# Shaping a nanobody against an archaeal DsrE family protein

The starting design is a nanobody that rests mainly its CDR2 region against helices of the target, a DsrE family protein from Archaea. All structures and binding outcomes described here are computed predictions, and none comes from an assay.

Target sequence: MPGALYLLLSGPADAGRALELLRLAESQAGSGDHGVAVLLQGDAVAWLAGGDSDEATGAPLAEAQSTLQVISELGGAVFACSHSLAERGIVPALKVREALAPQRVSQAIARGWQVISG

Starting nanobody: QVQLQESGGGLVQPGGSLRLSCAASGFDLDDNPLYWVRQAPEKGLEWVSTIIVKFGKIYYKDSVKGRFTVSRDNAKNTLYLQMNSLKPEDAAQYYCARPKGGTYNVLESLYRGQGTQVTVSS

In silico complex, binder last:
């Protein structure tokens, strides 16, 4: 069964766009017979930060983190770009796998997976 | 020991209803995603529905959405599938299932029971 890699690029400054992509990823992961991976890259790694940050991002941050946890429980893989984390000094508050983004994208393409970015 | 036992299958006419039961033992329904899957003769397993009790989320295959409803009874550790408006294409052996883990394709590695047969005849 072909799956999809959801390449999340939108951070908390564009929360609406990011949350819509995450909701789509959750819906596909819930199907049970589709492979799902989420890769957070660039500003999107800020979704992995601790929950004591800016009040303006509180509710969207909680939804993003809850959605990522649901995707993981459904068997989806959650990756974070190691360079993006290091550049921003972010220590993930969620269980994620650190990865090189070009390698994950290439692997998805080689498997015949769709790559969906937002 | 993880065990799942399906029951409630039978023969119905198109448009009829059945309620399947899945009695679980060896684990709590709250601790795992649970699936309803089905298999018609000479076909592979087909995903029907997923429930994650921990997060209050239920997902349905598009072709059954609005006709099938998943529910649970935690006191009996039992999952249910209410099937309404049954169609001939719904005829299959139905299983409830729990992932064993360790794979991207959840349907390849499942705990499930022996299943219960649903037959829809004109």
């Amino acid at each position: 069964m072909p799956g999809a890699l959801y390449l999340l690029l939108s951070g908390p400054a564009d929360a609406g766009r990011a949350l819509e992509l995450l909701r789509l990823a959750e819906s596909q992961a819930g199907s049970g017979d589709h492979g799902v991976a989420v890769l957070l890259q660039g500003d999107a790694v800020a979704w992995l930060a601790g929950g004591d940050s800016d009040e303006a991002t509180g509710a969207p941050l909680a939804e993003a983190q809850s959605t990522l946890q649901v995707i993981s429980e459904l068997g989806g893989a959650v990756f974070a770009c190691s360079h993006s984390l290091a550049e921003r000094g972010i220590v993930p508050a969620l269980k994620v796998r650190e990865a090189l983004a070009p390698q994950r994208v290439s692997q998805a393409i080689a498997r015949g997976w769709q790559v969906i970015s937002g | 020991q993880v065990q799942l036992q399906e029951s409630g299958g039978g023969l119905v006419q198109p448009g009829g209803s059945l309620r399947l039961s899945c009695a679980a033992s060896g684990f709590d329904l709250d601790d795992n995603p649970l699936y309803w899957v089905r298999q018609a003769p000479e076909k592979g397993l087909e995903w029907v529905s997923t429930i994650i009790v921990k997060f209050g989320k239920i997902y349905y295959k598009d072709s059954v959405k609005g006709r099938f409803t998943v529910s649970r009874d935690n006191a009996k550790n039992t999952l249910y599938l209410q099937m309404n408006s049954l169609k001939p294409e719904d005829a299959a052996q139905y299983y409830c299932a729990r992932p064993k883990g360790g794979t991207y394709n959840v349907l390849e590695s499942l705990y499930r029971g022996q299943g219960t047969q649903v037959t829809v005849s004109s």

Numbering runs sequentially along each chain, without an antibody scheme. Residues belong to the binder unless marked as the target's.

I52, F55 and Y59 cover a helical surface that includes target V70 and L74. Around them, K54 forms a salt bridge with target E73, while K57 and Y59 engage target E26. T50 and framework residue W47 hydrogen bond to the backbone of target G30 and S31, respectively. In CDR3, Y104 lies against target A77. Each variant is compared with the parent sequence, meaning the best design so far.

## 1. What do K54F, Y59R and Y104R do together?

Result: The variant is much less likely to bind, by the model, and the parent sequence stays.

In the parent, K54 pairs with target E73, Y59 hydrogen bonds to target E26, and Y104 touches target A77. The variant has no reliable pose. Losing a charge pair and both tyrosine rings is a plausible cause, but the effects cannot be separated.

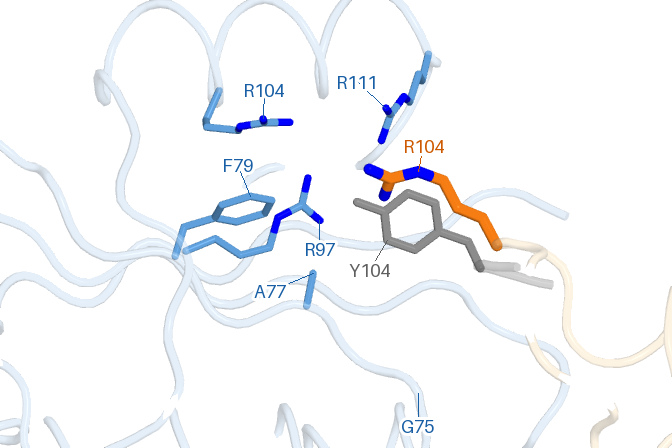
Y104R overlaid on the parent pose near target A77, F79 and R97, with the old side chain gray, the new one orange and target residues blue. Only one of the repeated predictions is pictured each time, with dashes for its possible hydrogen bonds; some don't hold up in repeat predictions, and the text doesn't count them.

## 2. How do I52M, T103Y and N105R fare?

Result: The model rates this variant more likely to bind, and it becomes the parent sequence.

M52 keeps isoleucine's contact with target L74 and also reaches target E73. Y103 lies along target G75, G76 and A77, where threonine had no lasting contact. Position 105 stays unengaged, while V106 now meets target G32. The wider packing may explain the gain, though no single replacement can be credited.

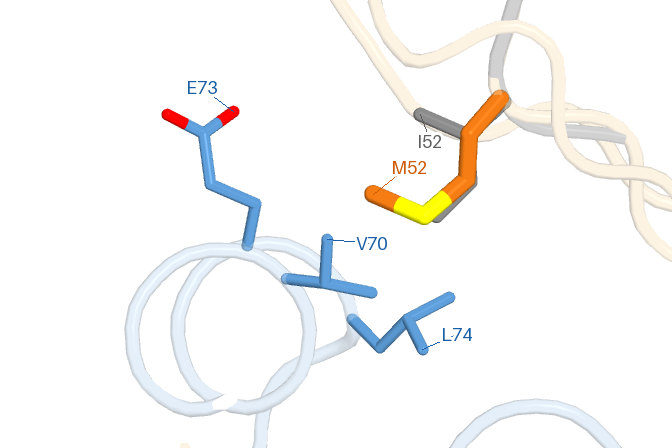
I52M beside target V70, E73 and L74.

## 3. What follows from Y104T?

Result: By the model, binding is about as likely as before. The parent sequence is kept.

Y104 rests against target A77 and W113, whereas the smaller threonine makes no persistent contact. The ring's packing in this arrangement seems to contribute little.

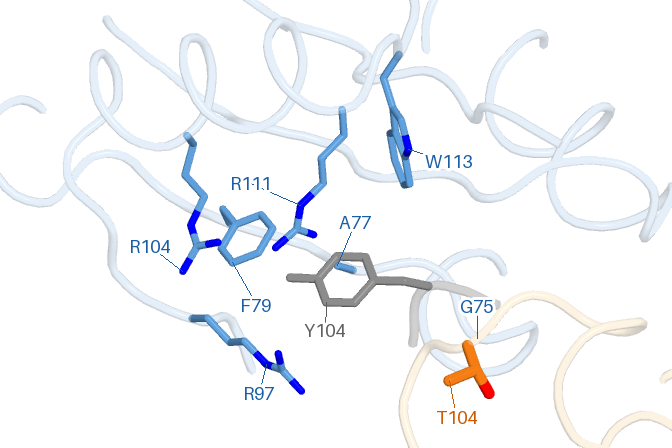
Y104T near target A77, F79 and W113.

## 4. What is the effect of M52G?

Result: Binding becomes far less likely in the model, so M52 stays.

Glycine removes the side chain that lies against target E73 and L74, and no dependable pose remains. This single replacement suggests that the interface needs nonpolar bulk here, although added backbone flexibility could also matter.

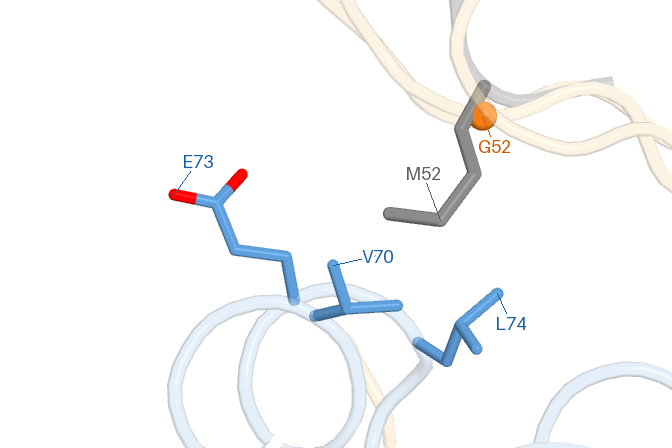
M52G overlaid on the parent pose, with target V70, E73 and L74.

## 5. What happens with M52P, Y59N and Y103L?

Result: This combination is predicted to be much less likely to bind and is set aside.

All three parent residues touch the target: M52 at target E73 and L74, Y59 at target E26, G30 and L74, and Y103 at target G75 to A77. The model cannot place the variant with confidence. Proline may distort CDR2, and asparagine probably cannot span the surface that Y59 covers.

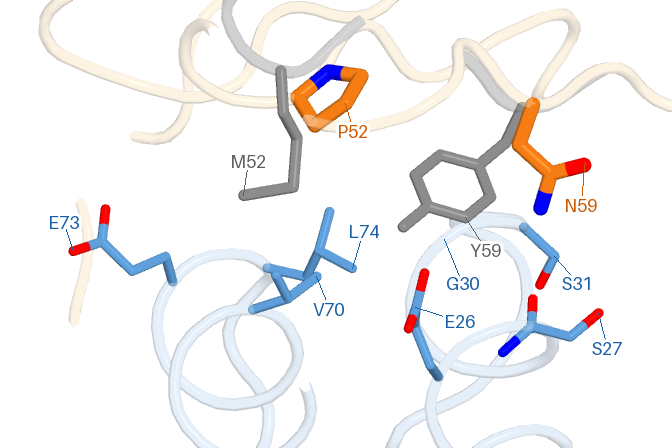
Y59N and M52P overlaid on the parent pose, with target E26, G30, E73 and L74.

## 6. How does the design respond to M52R, K57R and G102L?

Result: It is less likely to bind, by the model, and the parent sequence stands.

In the parent, M52 contacts target E73 and L74, K57 pairs with target E26 and touches target V70, and G102 grazes target G75. The new contacts are uncertain. Arginine preserves the charge at 57, but at 52 it brings charge toward a nonpolar patch, which may be costly.

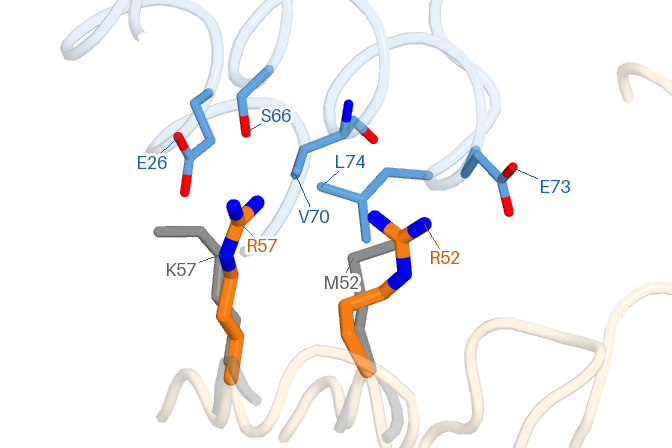
M52R and K57R overlaid on the parent pose, with target E26, V70, E73 and L74.

## 7. What comes of Y35F, Y59K and G102E?

Result: The model finds binding much less likely, and none of these replacements is kept.

Y35 and G102 only brush target L74 and G75, respectively, while Y59 supplies both packing and a hydrogen bond to target E26. Lysine could in principle pair with that glutamate, but it lacks a flat ring. Without a trustworthy pose, any of the replacements could be responsible.

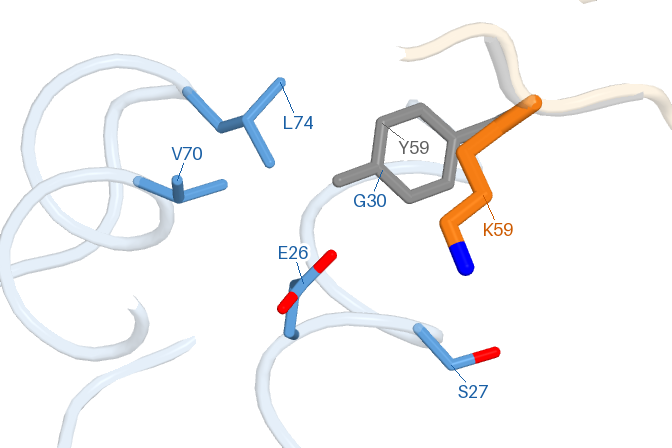
Y59K overlaid on the parent pose, with target E26, G30 and L74.

## 8. What does Y35S do?

Result: The variant is far less likely to bind, by the model. Y35 is retained.

This CDR1 tyrosine makes only glancing contact with target L74, yet serine leaves the binder without a settled pose. That contact does not explain so large a loss. The ring may instead support the binder's own loops.

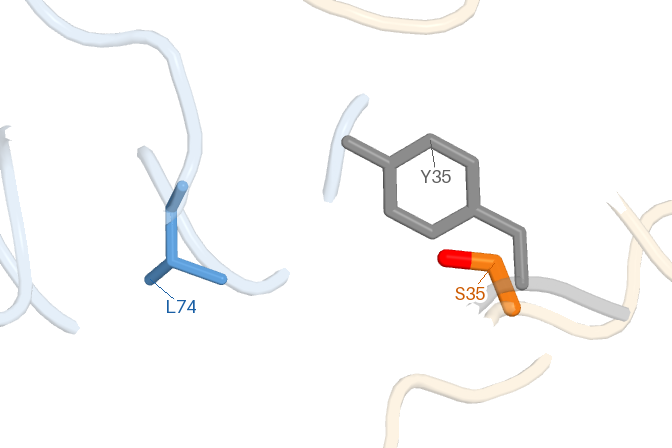
Y35S near target L74.

## 9. How does P33G fare?

Result: Predicted binding is much less likely, so proline stays.

P33 in CDR1 sits against target L74, and the glycine variant cannot be placed reliably. Proline offers both a small nonpolar surface and a restrained backbone. Glycine gives up both, and either loss could matter.

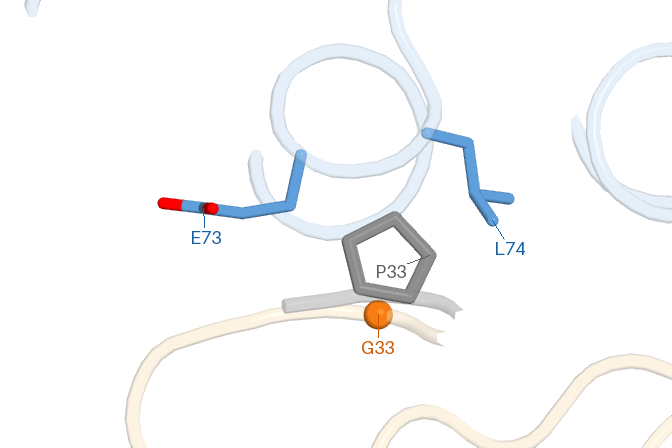
P33G beside target E73 and L74.

## 10. What happens with M52L, Y103T and V106G?

Result: This variant is much more likely to bind, by the model, and becomes the parent sequence.

L52 holds on to target E73 and L74 and adds target V70, suggesting that branched leucine fits this helix well. T103 gives up tyrosine's packing and only skims target G75. G106 loses valine's contact with target G32, but Y104 now rests on that residue and hydrogen bonds to its backbone. Glycine may let CDR3 settle differently, though each replacement's share is unknown.

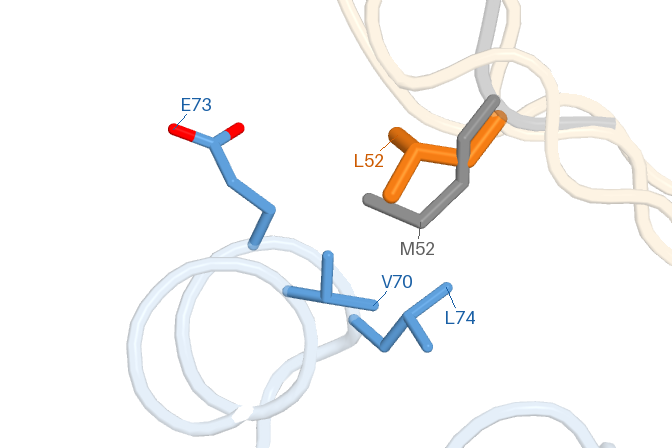
M52L beside target V70, E73 and L74.

## 11. What is the effect of L107Y?

Result: The model judges the variant less likely to bind, and L107 remains.

Leucine scarcely reaches target G32, whereas tyrosine lies against it and hydrogen bonds to target D33. However, W47 loses its contact with target G32, and K61 loses a salt bridge to target D33. The larger side chain appears to displace interactions worth more than those it adds.

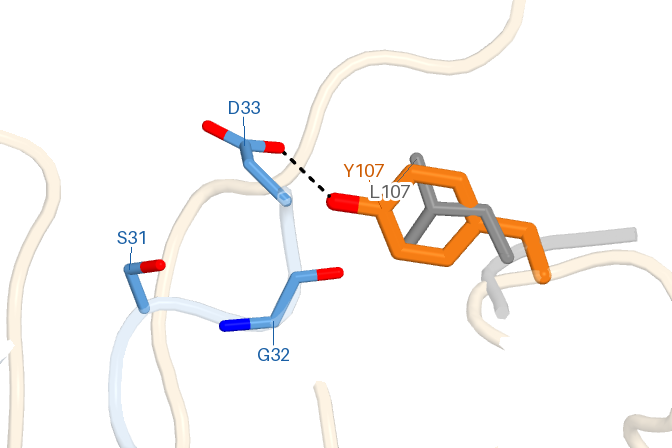
L107Y near target S31, G32 and D33.

## 12. What do Y59Q, Y104I and G106Y do together?

Result: They make binding far less likely in the model. The parent sequence is unchanged.

The replacements remove the tyrosines that hydrogen bond to target E26 and G32, and put a large ring where G106 had no stable contact. No convincing pose emerges. Both the lost interactions and crowding within CDR3 are possible causes.

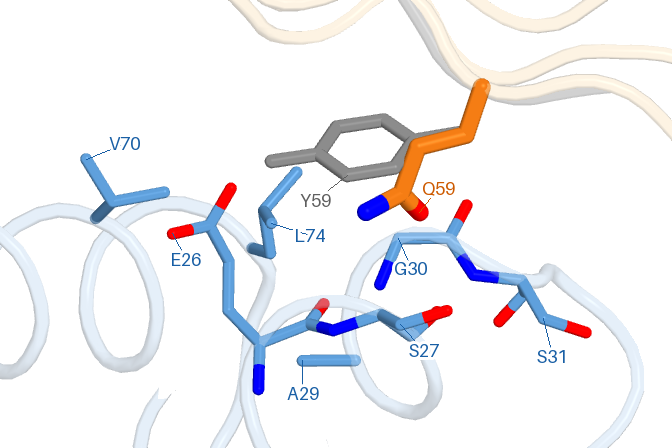
Y59Q overlaid on the parent pose, with target E26, G30 and L74.

## 13. What follows from L52I, V53I and S109N?

Result: Binding is less likely, by the model, so the variant is dropped.

Isoleucine at 52 still meets target E73 and L74 but lacks leucine's contact with target V70. Positions 53 and 109 make no lasting target contact before or after. The branching of residue 52 is therefore the most visible explanation, although indirect effects of the other replacements remain possible.

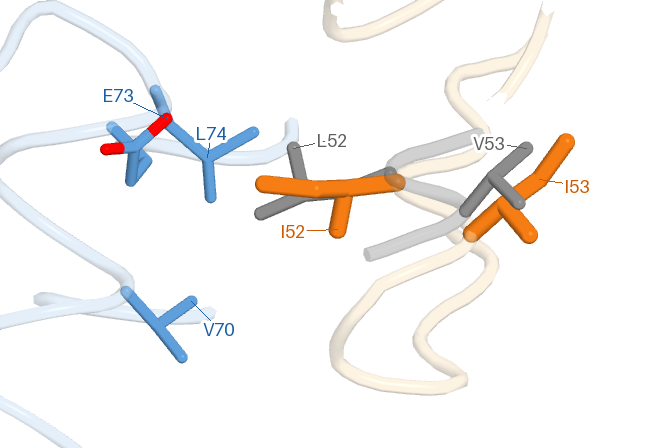
L52I and V53I with target V70, E73 and L74.

## 14. How do T50Q, K54H and Y59R fare?

Result: The variant comes out much less likely to bind in the model and is not carried forward.

The parent has polar links from T50 to the backbone of target G30, from K54 to target E73, and from Y59 to target E26. The variant's pose is unresolved. Glutamine may be too long for the backbone bond, histidine is mostly uncharged, and arginine lacks tyrosine's ring.

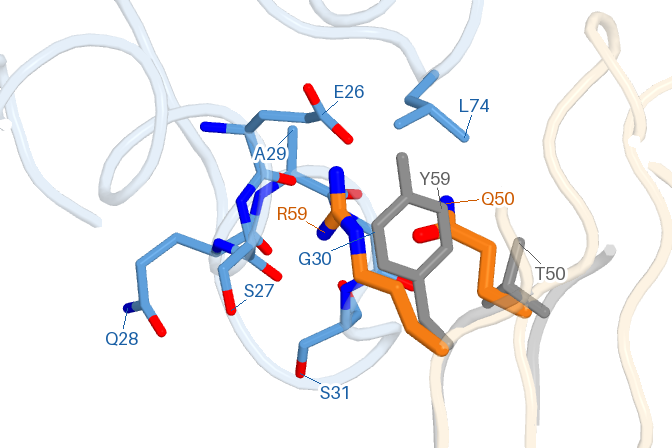
Y59R and T50Q overlaid on the parent pose, with target E26, G30 and L74.

## 15. What does G106S do?

Result: With serine, the design is predicted to be less likely to bind. G106 stays.

Neither residue holds a steady contact with the target. Even so, Y104 loses its packing and hydrogen bond at target G32, and K61 loses its salt bridge to target D33, while W47 gains contact with target G30. Glycine probably acts indirectly, allowing a loop shape that positions Y104.

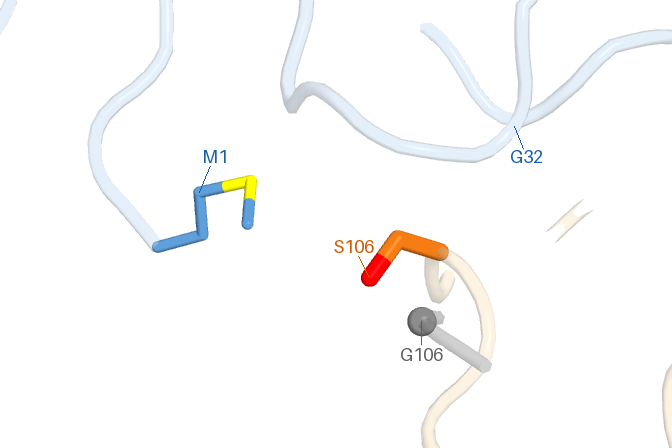
G106S near target M1 and G32.

## 16. What comes of T103F?

Result: By the model, this variant is more likely to bind. It becomes the parent sequence.

Where threonine only grazes target G75, phenylalanine lies against target A77 and R97. Y104 also gains packing with target M1 and G75, plus a hydrogen bond between its own backbone and that of target G75. The K61 salt bridge to target D33 is lost. The ring seems to anchor CDR3 on the target's strands well enough to outweigh that loss.

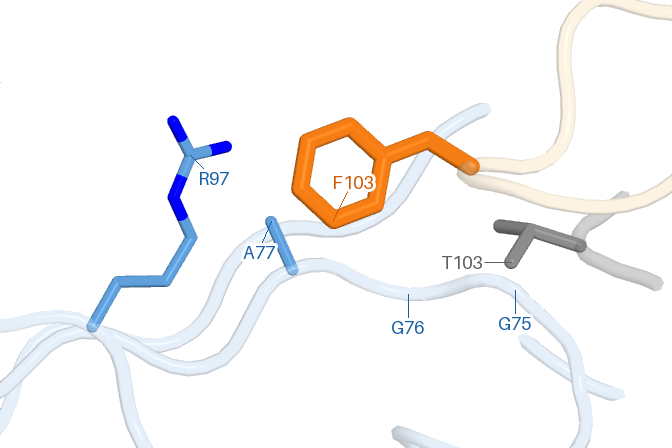
T103F with the earlier binder overlaid on the new pose, near target G75, G76, A77 and R97.

## 17. How does the design respond to K54H, F55I and R105F?

Result: Its modelled chance of binding falls sharply, and the parent sequence is retained.

In the parent, K54 pairs with target E73, F55 covers target Q69, V70 and E73, and R105 just reaches target M1. The variant has no reliable placement. Giving up a charge pair and an aromatic ring on the same target helix may account for the decline.

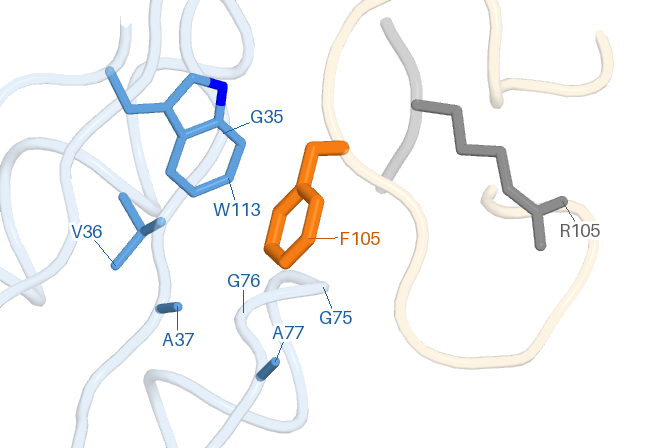
R105F with target G75, G76, A77 and W113.

## 18. What happens with F103G, Y104S and L110I?

Result: The variant is less likely to bind, by the model, and is set aside.

G103 loses the packing against target A77 and R97. S104 keeps only a faint touch on target G75, without tyrosine's hydrogen bonds, and L107 loses contact with target G32. Position 110 remains unengaged. Removing the neighbouring rings probably loosens the hold of CDR3.

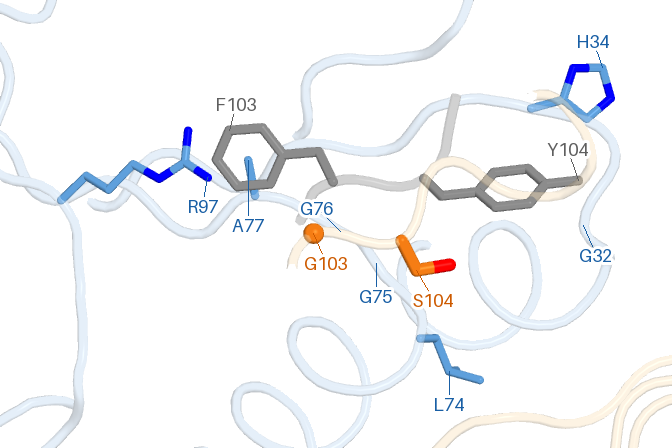
Y104S and F103G near target G32, G75, A77 and R97.

## 19. What do K57H, F103E and G106Q do together?

Result: The model rates binding much less likely, so the parent sequence stays.

H57 still touches target V70 but trades the salt bridge with target E26 for a hydrogen bond. E103 exchanges ring packing for a salt bridge with target R97, and Q106, like glycine, only brushes target M1. Y104 lets go of target M1 and G32 and meets target W113, while K61 regains target D33. The new charge pairs apparently cannot make up for what is lost.

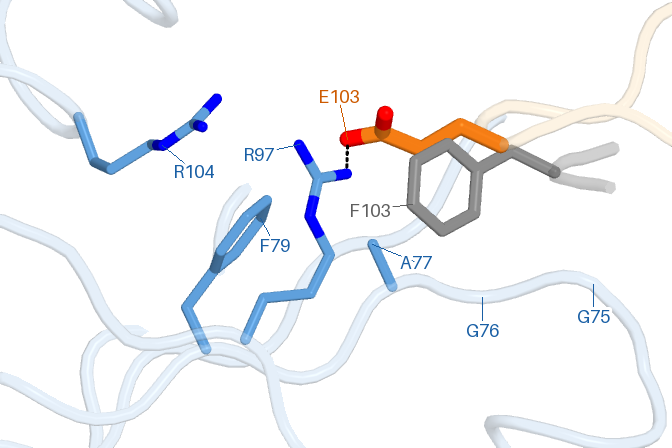
F103E near target A77, F79 and R97.

## The final design and what the target wants

The best design overall is variant 16, which the model finds much more likely to bind than the start. Relative to the start, it carries I52L, T103F, N105R and V106G.

Final sequence: QVQLQESGGGLVQPGGSLRLSCAASGFDLDDNPLYWVRQAPEKGLEWVSTILVKFGKIYYKDSVKGRFTVSRDNAKNTLYLQMNSLKPEDAAQYYCARPKGGFYRGLESLYRGQGTQVTVSS

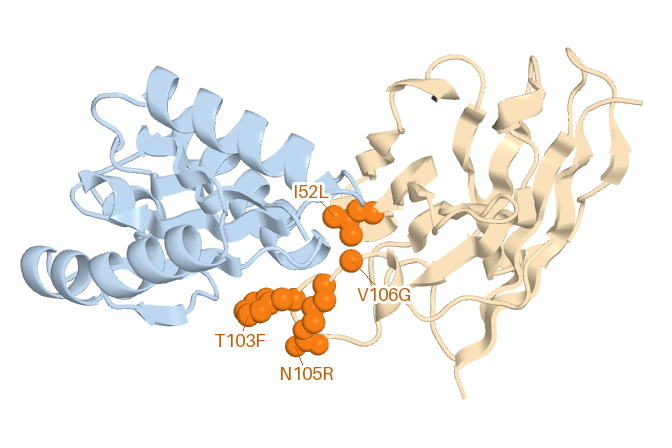
The whole final complex, with the target pale blue, the binder pale orange and side chains that differ from the start as orange spheres.

The predictions favor nonpolar cover for the helix bearing target V70 and L74, supplied by P33, L52, F55 and Y59. Around it, they favor lysines at 54 and 57 facing target E73 and E26, with hydrogen bonds from T50 and Y59. Support for positions 50, 54, 55, 57 and 59 comes from contacts and combined replacements only, though every variant that replaces Y59 fares much worse. W47 and L107 lie against the loop around target G32.

In CDR3, the predictions favor phenylalanine at 103 against target A77 and R97, and glycine at 106, which seems to help Y104 reach the backbone of target G32. R105 has no demonstrated role of its own.

The predictions argue against glycine at 33 or 52, serine at 35 or 106, and tyrosine at 107. They also caution against adding a hydrogen bond or salt bridge at the expense of packing already in place.